Antibody replacements against a Rhizopus APSES protein

The target is an HTH APSES-type domain-containing protein from Rhizopus.

Target sequence: MDLNHSRPSLNVVDWEHENTACYQIEARDICVSRRQDNDMVNCTKLLNLAGLSRTRREAILNDEGHRVVARVGSMALKGVWLPLDRAKYLAETYGLTDLLYPLLVNDPSNFLSSQSN

Starting antibody Fv, numbered sequentially along each chain: VH: QVQLVQSGAEVKKPGASVKVSCRASGYTSTKSLSSWVRQAPGQGLEWMGWINVGSGRADYSQKLQGRVTMTTDTSTNTVYMELRTLQSDDTAVYYCARRIKDEDDKDPRHIKDVWGQGTTVTVSS VL: DVVMTQSPLSLPVTLGQPASISCRSSQSLLYSEGDLRLNWFQQGPGQSPRRLIYKASNRLSGVPDRFSGSGSGTDFTLKISRVEAEDVGVYYCMQSLQFSRTFGGGTKVEIK

Predicted complex (target, then binder):
């Protein structure tokens, strides 16, 4: 796949105590992550990227039925995690689809940076 | 106790492929990250990649991208690593490792690794 | 790639004495506050590797407390407070910040 050089970089990080790796994209100095094992996305970070107030983010996230809260570990990975389809909906709702595109596609690994040459 | 048992030693010719298996016994969870590391004779460790056992998603080192494939069989709790287009500098001991939850440890921040015994792959003509 | 440089290459020690191994990365390994993506591994003679330390200073389950890790940014240290015979082997640092993980060249600890 030909990567768009204007897009934010995709990385993979280890989440040790959850026994999984996460795809991660940094946009506007905020890291948004997706678990490789179940496709859940850190939507606390997604909504922060959208620029929503803490009160508004909490209201949105508290309405989600299939949410999981991570309270332990790295600050970059803490927050409320939602299923991928809900994360896509929120990204579309708040105009983040293009910015988060490499994270939200079916197989994000096609966007990992080359290290050689 | 959890053990990782790898398939036996292999002798291969250049251009062939090798597929090494790594079966976990005594561990029933599929929620784990399984890593592969190799070590050429007299050399240090080289990271090859990892696979999420439950989802089957894998990420490979850039050096090996295109030549390596990792897969899982969750029904047998086994991870496979296949390396294609072998050359003599692929001669190494290949190790699998898996991070597991210690069932007797209630602290969610504690982590534990289990390592396979290693599989020697010799590539010679 | 993030280059990991270890020193010394070889470290002869007397039983019961401390040992100290250095590791330097070509770039900062800070992922977030309190989360330095530096790992330490041990490999005894003829044995599989095992991980001792993650996040620069956190021991894995079952690792003796005579092993401790410290460091910041690009400079990291593994210490063994009192070397025991079972501690002989090669020690490797590994960065896990960048996706393609890289090991240091190793430090061989041996009893003199």
């Amino acid at each position: 796949m030909d990567l768009n050089h204007s897009r934010p970089s995709l990385n993979v990080v280890d989440w040790e105590h959850e026994n999984t790796a996460c795809y991660q994209i940094e946009a506007r100095d905020i890291c948004v992550s997706r678990r490789q094992d179940n496709d859940m996305v850190n939507c606390t970070k997604l909504l922060n990227l959208a620029g929503l107030s803490r009160t508004r983010r909490e209201a949105i996230l508290n309405d989600e039925g299939h949410r999981v809260v991570a309270r332990v570990g790295s600050m970059a990975l803490k927050g409320v995690w939602l299923p991928l389809d809900r994360a896509k909906y929120l990204a579309e709702t708040y105009g983040l689809t293009d910015l988060l595109y490499p994270l939200l596609v079916n197989d994000p690994s096609n966007f990992l940076s080359s290290q050689s040459n | 106790q959890v053990q990782l048992v790898q398939s036996g030693a292999e002798v291969k010719k250049p251009g062939a492929s090798v597929k090494v298996s790594c079966r976990a016994s005594g561990y029933t969870s599929t929620k784990s990250l399984s890593s592969w590391v190799r070590q050429a004779p007299g050399q240090g460790l080289e990271w090859m990649g990892w696979i999420n056992v439950g989802s089957g998603r894998a990420d490979y080192s850039q050096k090996l991208q295109g030549r390596v494939t990792m897969t899982t069989d969750t029904s047998t709790n086994t991870v496979y690593m296949e390396l294609r287009t072998l050359q003599s500098d692929d001669t190494a001991v290949y190790y699998c490792a898996r991070r597991i939850k210690d069932e007797d440890d209630k602290d969610p921040r504690h982590i534990k690794d289990v390592w396979g015994q290693g599989t020697t792959v010799t590539v010679s003509s | 790639d993030v280059v990991m440089t270890q020193s010394p290459l070889s470290l002869p020690v007397t039983l019961g004495q401390p040992a100290s191994i250095s590791c330097r990365s070509s770039q900062s390994l800070l992922y977030s506050e309190g989360d330095l993506r530096l790992n330490w591994f041990q490999q005894g003679p003829g044995q599989s590797p095992r991980r001792l330390i993650y996040k620069a200073s956190n021991r894995l389950s079952g690792v003796p407390d005579r092993f401790s890790g410290s460091g910041s940014g690009t400079d990291f240290t593994l210490k063994i407070s009192r070397v025991e015979a079972e501690d002989v082997g090669v020690y490797y640092c590994m960065q896990s910040l960048q996706f393609s993980r890289t090991f240091g060249g190793g430090t061989k600890v041996e009893i003199k």

All structures and changes in binding described here are computed predictions, not measurements.

Design 1. What does leucine in place of VH Pro108 do?

Prediction: The design ranks about level with the starting antibody, which remains the running best. Leucine offers a longer, more flexible side chain in CDR-H3, but like proline it only grazes target His17. Elsewhere, VH Leu33 loses contact with target Ala21.

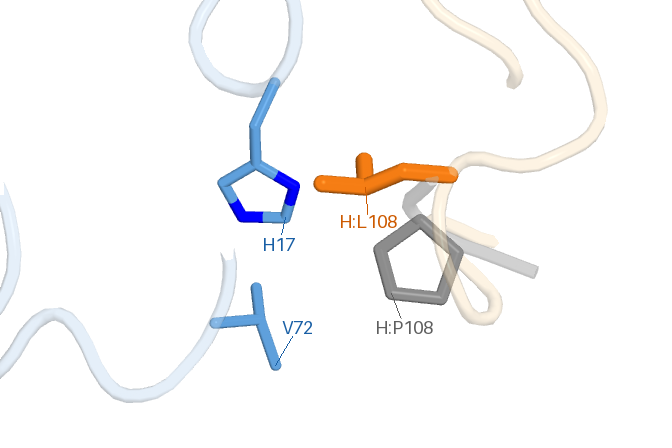
Leucine (orange) in place of VH Pro108 (gray), with target His17 and Val72 (blue) and the old binder laid onto the new pose. The close-ups each come from a single predicted structure, whose polar contacts are dashed; some don't hold up in repeat predictions, and the text doesn't count them.

Design 2. What happens with phenylalanine in place of VL Ser32 and asparagine in place of VL Arg37?

Prediction: This CDR-L1 pair is predicted to diminish binding and is set aside. Arg37 hydrogen-bonds to the backbone of target Asp14 and forms a salt bridge with target Glu16, whereas the shorter, neutral asparagine holds no lasting contact. Phe32 trades serine's faint contacts around target Met75 for packing against target Glu26 and Cys31. Removing a positive charge beside acidic residues is a plausible cost, though the two replacements cannot be judged separately.

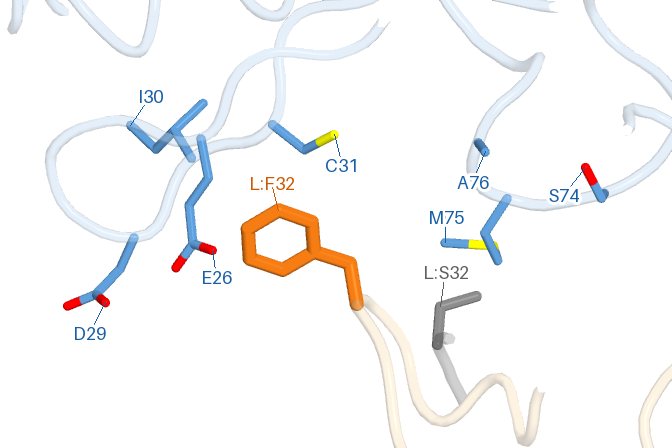
Phenylalanine in place of VL Ser32, with target residues including Glu26, Cys31, Ser74 and Met75.

Design 3. How does the antibody fare with phenylalanine in place of VL Tyr54 and isoleucine in place of VL Phe99?

Prediction: It is predicted to bind better, and both replacements enter the running best. Framework position 54 loses its hydroxyl and most of its contact with target Glu16. In CDR-L3, Ile99 keeps the hydrophobic contact with target Val12 but drops a backbone hydrogen bond to target Asn11.

Although some packing is lost elsewhere, salt bridges appear between VL Arg51 and target Glu16 and between VL Arg101 and target Asp14. The benefit may come from this rearrangement, and neither replacement can take the credit alone.

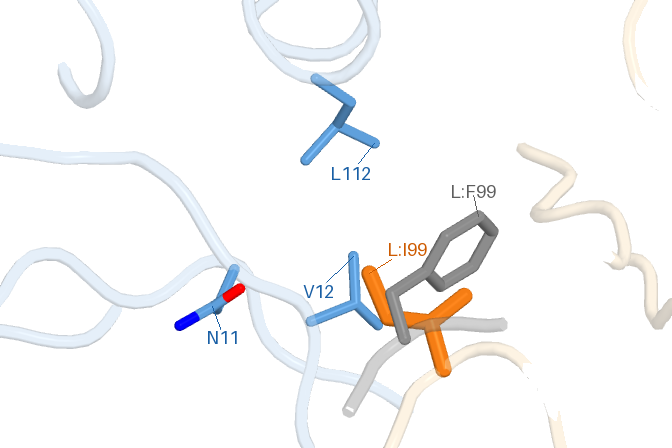
Isoleucine in place of VL Phe99, with target Asn11, Val12 and Leu112.

Design 4. What follows from tyrosine in place of VH Trp50 and tryptophan in place of VH Arg57?

Prediction: The design ranks far worse than the running best and is dropped. In CDR-H2, Trp50 lies against target Asp14 and Ala21, while Arg57 rests on target Tyr23 and Gln36, hydrogen-bonds to the Gln36 backbone and forms a salt bridge with target Asp39. The variant cannot be placed reliably on the target, so its contacts are unknown. The smaller ring at 50, the loss of charge at 57, or both could be responsible.

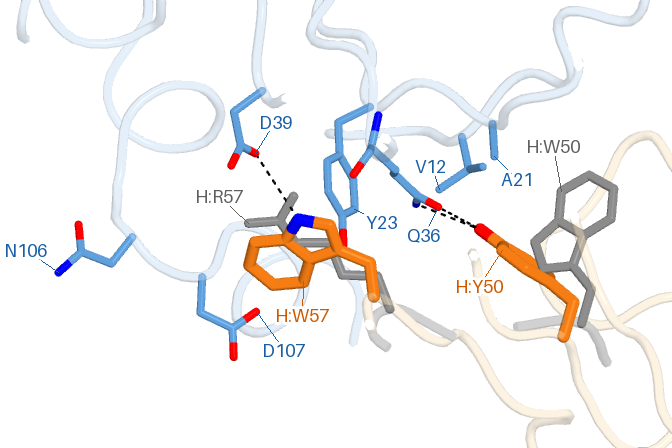
Tyrosine in place of VH Trp50 and tryptophan in place of VH Arg57, with target residues including Ala21, Tyr23, Gln36 and Asp39.

Design 5. What is the effect of threonine in place of VL Ser32?

Prediction: The replacement is predicted to be tolerated, without displacing the running best. Threonine keeps the hydroxyl and adds a methyl group, settling against target Ser74, which serine only brushes. That small addition appears to count for little.

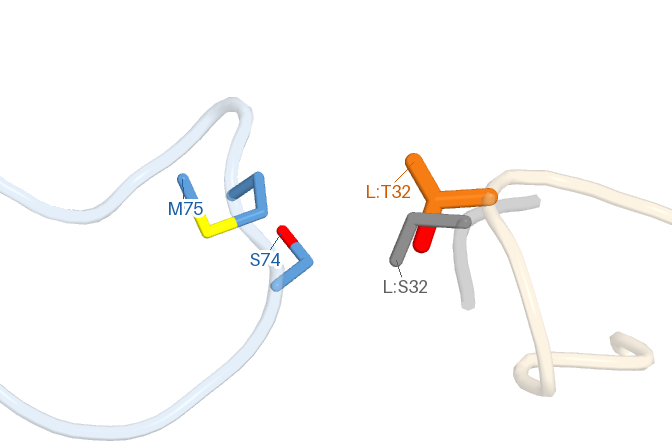
Threonine in place of VL Ser32, with target Ser74 and Met75.

Design 6. What about tyrosine in place of VH Arg57 together with aspartate in place of VL Tyr31?

Prediction: The pair is inferior to the running best by the score and is not kept. Tyr57 gives up the salt bridge but stays well engaged, lying against target Tyr23 and Gln36 and hydrogen-bonding to target Arg34, Asp39 and the Asn106 backbone. In CDR-L1, Asp31 keeps neither tyrosine's packing against target Val13 and Ser74 nor its hydrogen bond to target Gln24. VL Arg37 also loses its bond to the target Asp14 backbone. The contacts suggest that the VL side bears the cost, but neither replacement is isolated.

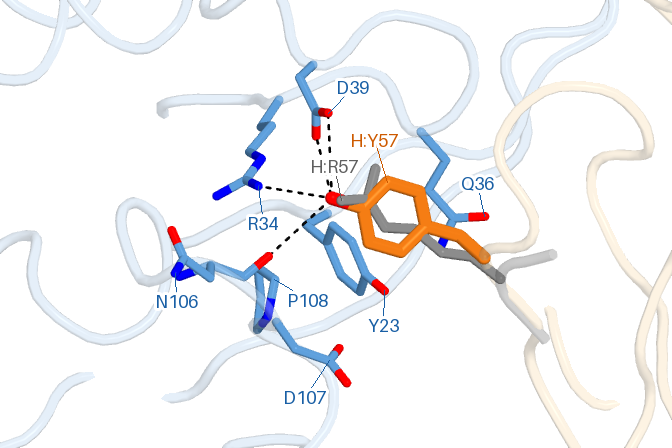
Tyrosine in place of VH Arg57, with target residues including Tyr23, Arg34, Gln36, Asp39 and Asn106.

Design 7. What does asparagine in place of VL Phe54 do?

Prediction: Predicted binding is essentially unchanged, so the running best keeps phenylalanine. The amide hydrogen-bonds to target Glu16, which the ring only skims, and VH Pro108 comes against target His17 and Val72. The new bond may do little more than repay the cost of pulling polar groups away from water.

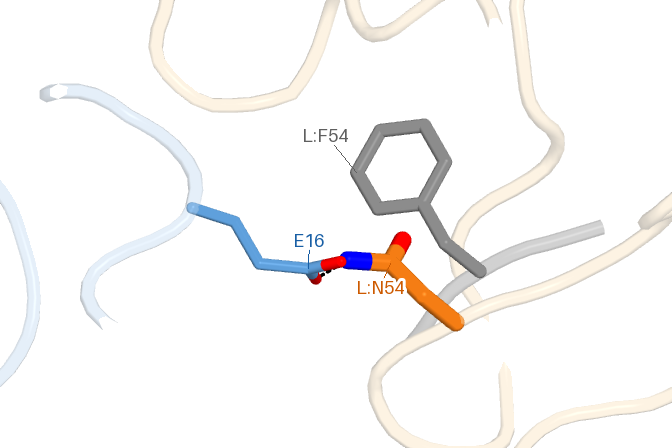
Asparagine in place of VL Phe54, with target Glu16.

Design 8. How does threonine in place of VH Lys31 fare?

Prediction: It is predicted to be severely damaging, and lysine stays. Lys31, in CDR-H1, hydrogen-bonds through its backbone to target Asn19, and the variant yields no trustworthy model of the complex. Threonine could in principle make the same bond, so that contact does not explain the large drop. Lysine's charge may matter near this acidic part of the target, or a branched residue may alter the loop.

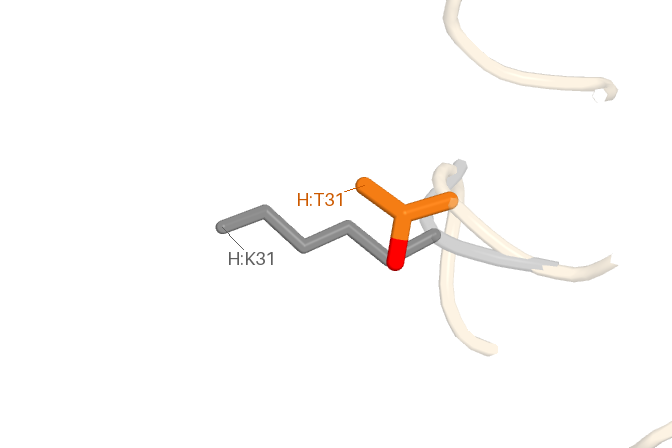
Threonine in place of VH Lys31, laid onto the earlier design's pose, with no target residue near enough to draw.

Design 9. What happens with threonine in place of VH Arg57?

Prediction: The antibody is predicted to bind far worse than the running best, which retains arginine. The variant's position on the target is uncertain. A short, neutral side chain presumably cannot stretch along target Tyr23 and Gln36 to reach Asp39. Since this replacement comes alone, it points directly to the importance of VH position 57.

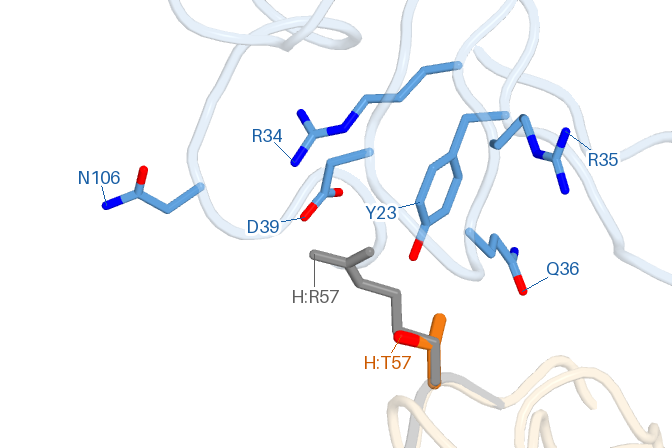
Threonine in place of VH Arg57, laid onto the earlier design's pose, with target residues including Tyr23, Arg34, Gln36 and Asp39.

Design 10. What comes of proline in place of VL Tyr31 and isoleucine in place of VL Phe54?

Prediction: Together they rank worse than the running best, and neither is carried forward. Proline, lacking an aromatic ring and a hydroxyl, loses the contacts with target Val13, Gln24 and Ser74. Ile54 is as marginal to target Glu16 as phenylalanine, but the salt bridge from VL Arg51 to that glutamate disappears. As in design 6, losing Tyr31 is a likely cost, again confounded by a second replacement.

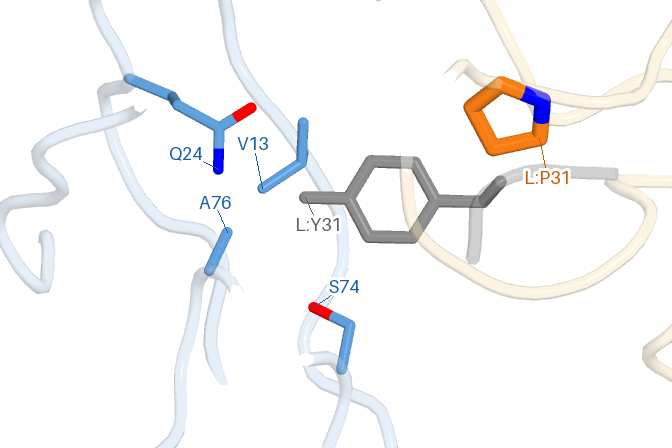
Proline in place of VL Tyr31, with target Val13, Gln24, Ser74 and Ala76.

Design 11. What is the effect of histidine in place of VH Asn52?

Prediction: By the score it is on a par with the running best, which stands. In CDR-H2, asparagine sits against target Asp37. The larger histidine keeps that contact and adds packing and hydrogen bonds with target Thr20, Ala21 and Gln36. These richer contacts do not explain the flat result.

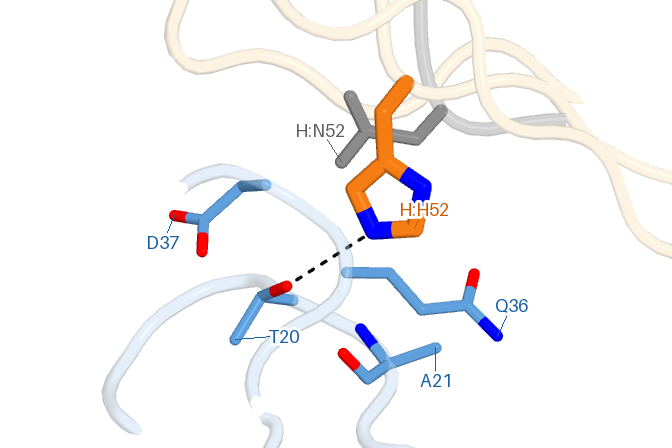
Histidine in place of VH Asn52, with target Thr20, Ala21, Gln36 and Asp37.

Design 12. What does isoleucine in place of VL Arg101 do?

Prediction: It is predicted to boost binding and joins the running best. This CDR-L3 arginine forms a salt bridge with target Asp14, whereas isoleucine has no persistent target contact. Elsewhere, VL Tyr31 gains packing against target Gln24 and Ala76, and VH Asn52 exchanges contact with target Asp37 for a hydrogen bond to target Gln36. The benefit seems indirect: removing a long, charged side chain that is costly to bury may let other loops settle more closely.

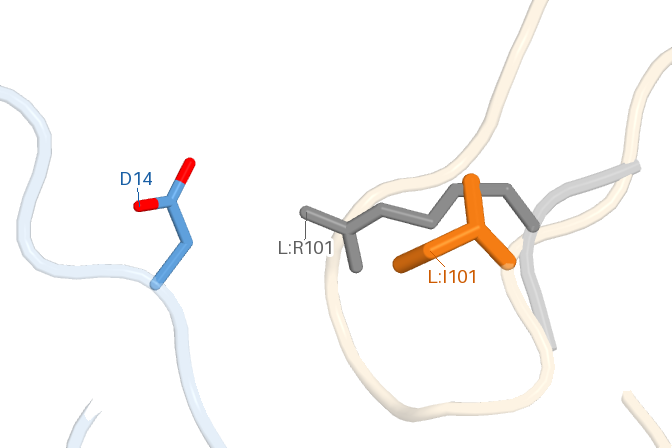
Isoleucine in place of VL Arg101, with target Asp14.

Design 13. What about tyrosine in place of VH Lys106?

Prediction: The ranking hardly moves, and the running best is unchanged. This CDR-H3 lysine makes only glancing contact with target His17, and tyrosine finds no stable partner, so there seems to be little lost or gained.

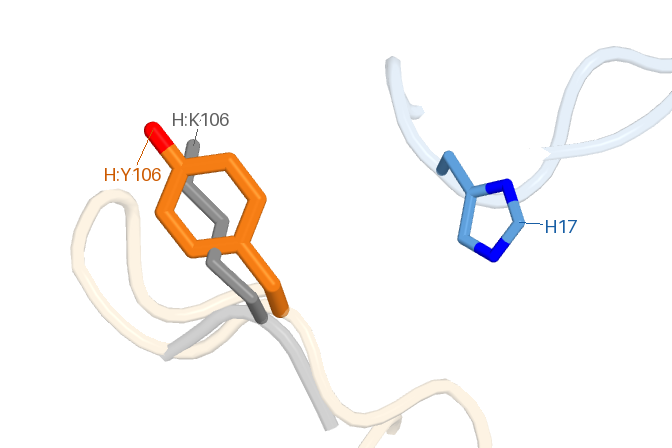
Tyrosine in place of VH Lys106, with target His17.

Design 14. How does leucine in place of VH Pro108 fare in the present running best?

Prediction: It is predicted to be advantageous and is carried forward. Proline here has no sustained target contact, while leucine lies against target Glu16 and His17, probably covering their nonpolar portions. VH Asn52 also gains packing against target Gln36. The same replacement is neutral in design 1, which suggests that the VL replacements adopted since then bring the target within leucine's reach.

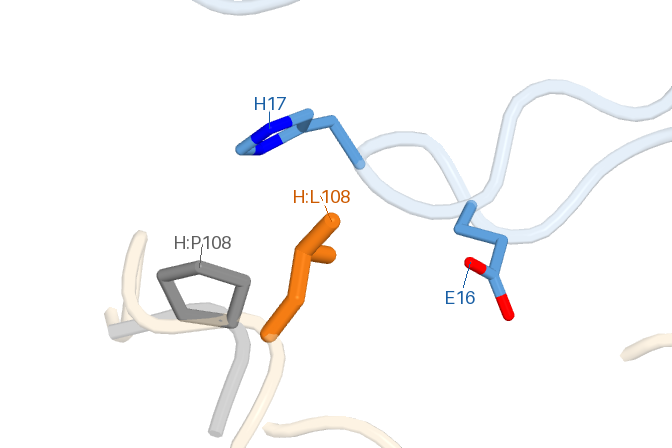
Leucine in place of VH Pro108, with target Glu16 and His17.

Design 15. What happens with glycine in place of VH Ser32?

Prediction: The design is predicted to bind about as well as the running best and is not adopted. Both residues sit at the fringe of target Asn19. Within CDR-H1, VH Leu33 gains contact with target Thr20 and Ala21 as VH Lys31 loses its backbone bond to target Asn19. VH Asn52 also loses a bond to the target Ala21 backbone, so gains and losses may cancel.

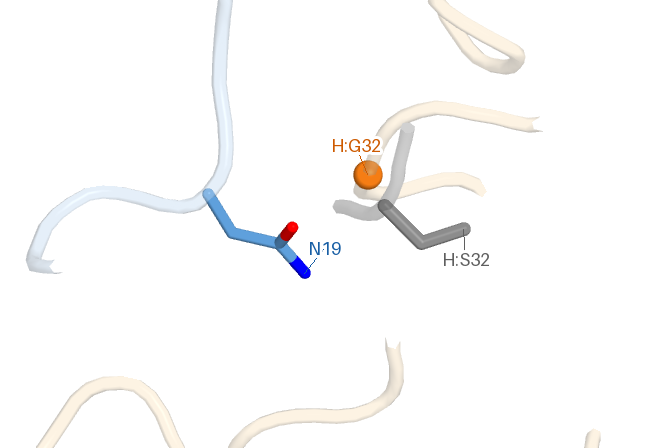
Glycine in place of VH Ser32, with target Asn19.

Design 16. What does alanine in place of VH Ser32 do?

Prediction: It ranks about the same, leaving serine in the running best. Alanine has the same faint contact with target Asn19, suggesting that the hydroxyl contributes little.

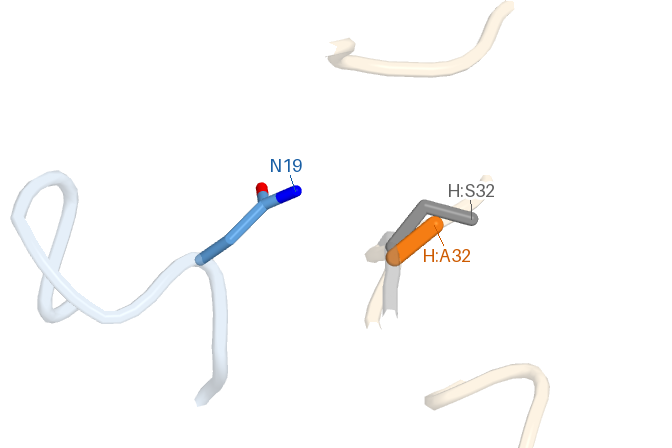
Alanine in place of VH Ser32, with target Asn19.

The overall best is design 14, which carries VH Leu108 with VL Phe54, Ile99 and Ile101. It is predicted to bind far better than the starting antibody, and its interface is modelled with confidence.

Final sequence: VH: QVQLVQSGAEVKKPGASVKVSCRASGYTSTKSLSSWVRQAPGQGLEWMGWINVGSGRADYSQKLQGRVTMTTDTSTNTVYMELRTLQSDDTAVYYCARRIKDEDDKDLRHIKDVWGQGTTVTVSS VL: DVVMTQSPLSLPVTLGQPASISCRSSQSLLYSEGDLRLNWFQQGPGQSPRRLIFKASNRLSGVPDRFSGSGSGTDFTLKISRVEAEDVGVYYCMQSLQISITFGGGTKVEIK

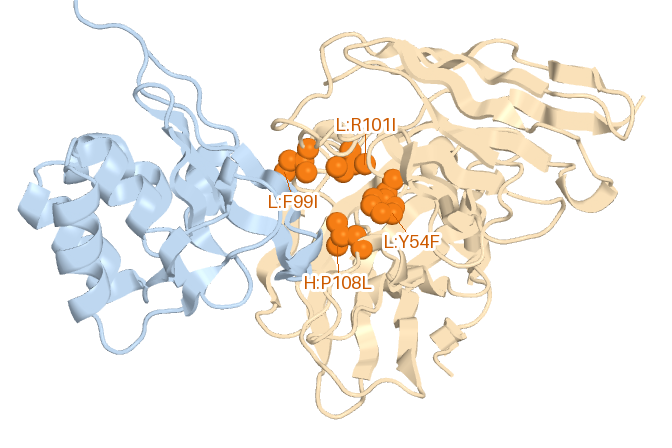
The whole final complex, with the target pale blue, the binder pale orange and side chains that differ from the start as orange spheres.

The predictions favor a binder that meets the target's acidic residues with long, positive side chains. VH Arg57 pairs with target Asp39, VH Lys31 with target Glu18, VH Arg99 with target Asp14 and Glu16, and VL Arg51 with target Glu16. Not every salt bridge is worth keeping, however, as isoleucine is preferred to arginine at VL 101.

Around these charges, the favored design sets aromatic VL Tyr31 against target Val13, Gln24 and Ser74, and VH Trp50 against target Asp14 and Ala21. Aliphatic VL Ile99 covers target Val12, while VH Leu108, given the VL replacements, covers target Glu16 and His17. Extra hydrogen bonds from VH 52 or VL 54 bring no clear predicted gain. The predictions argue most directly against threonine at VH 31 or 57 and, from paired replacements only, against giving up VH Trp50, VL Tyr31 or VL Arg37.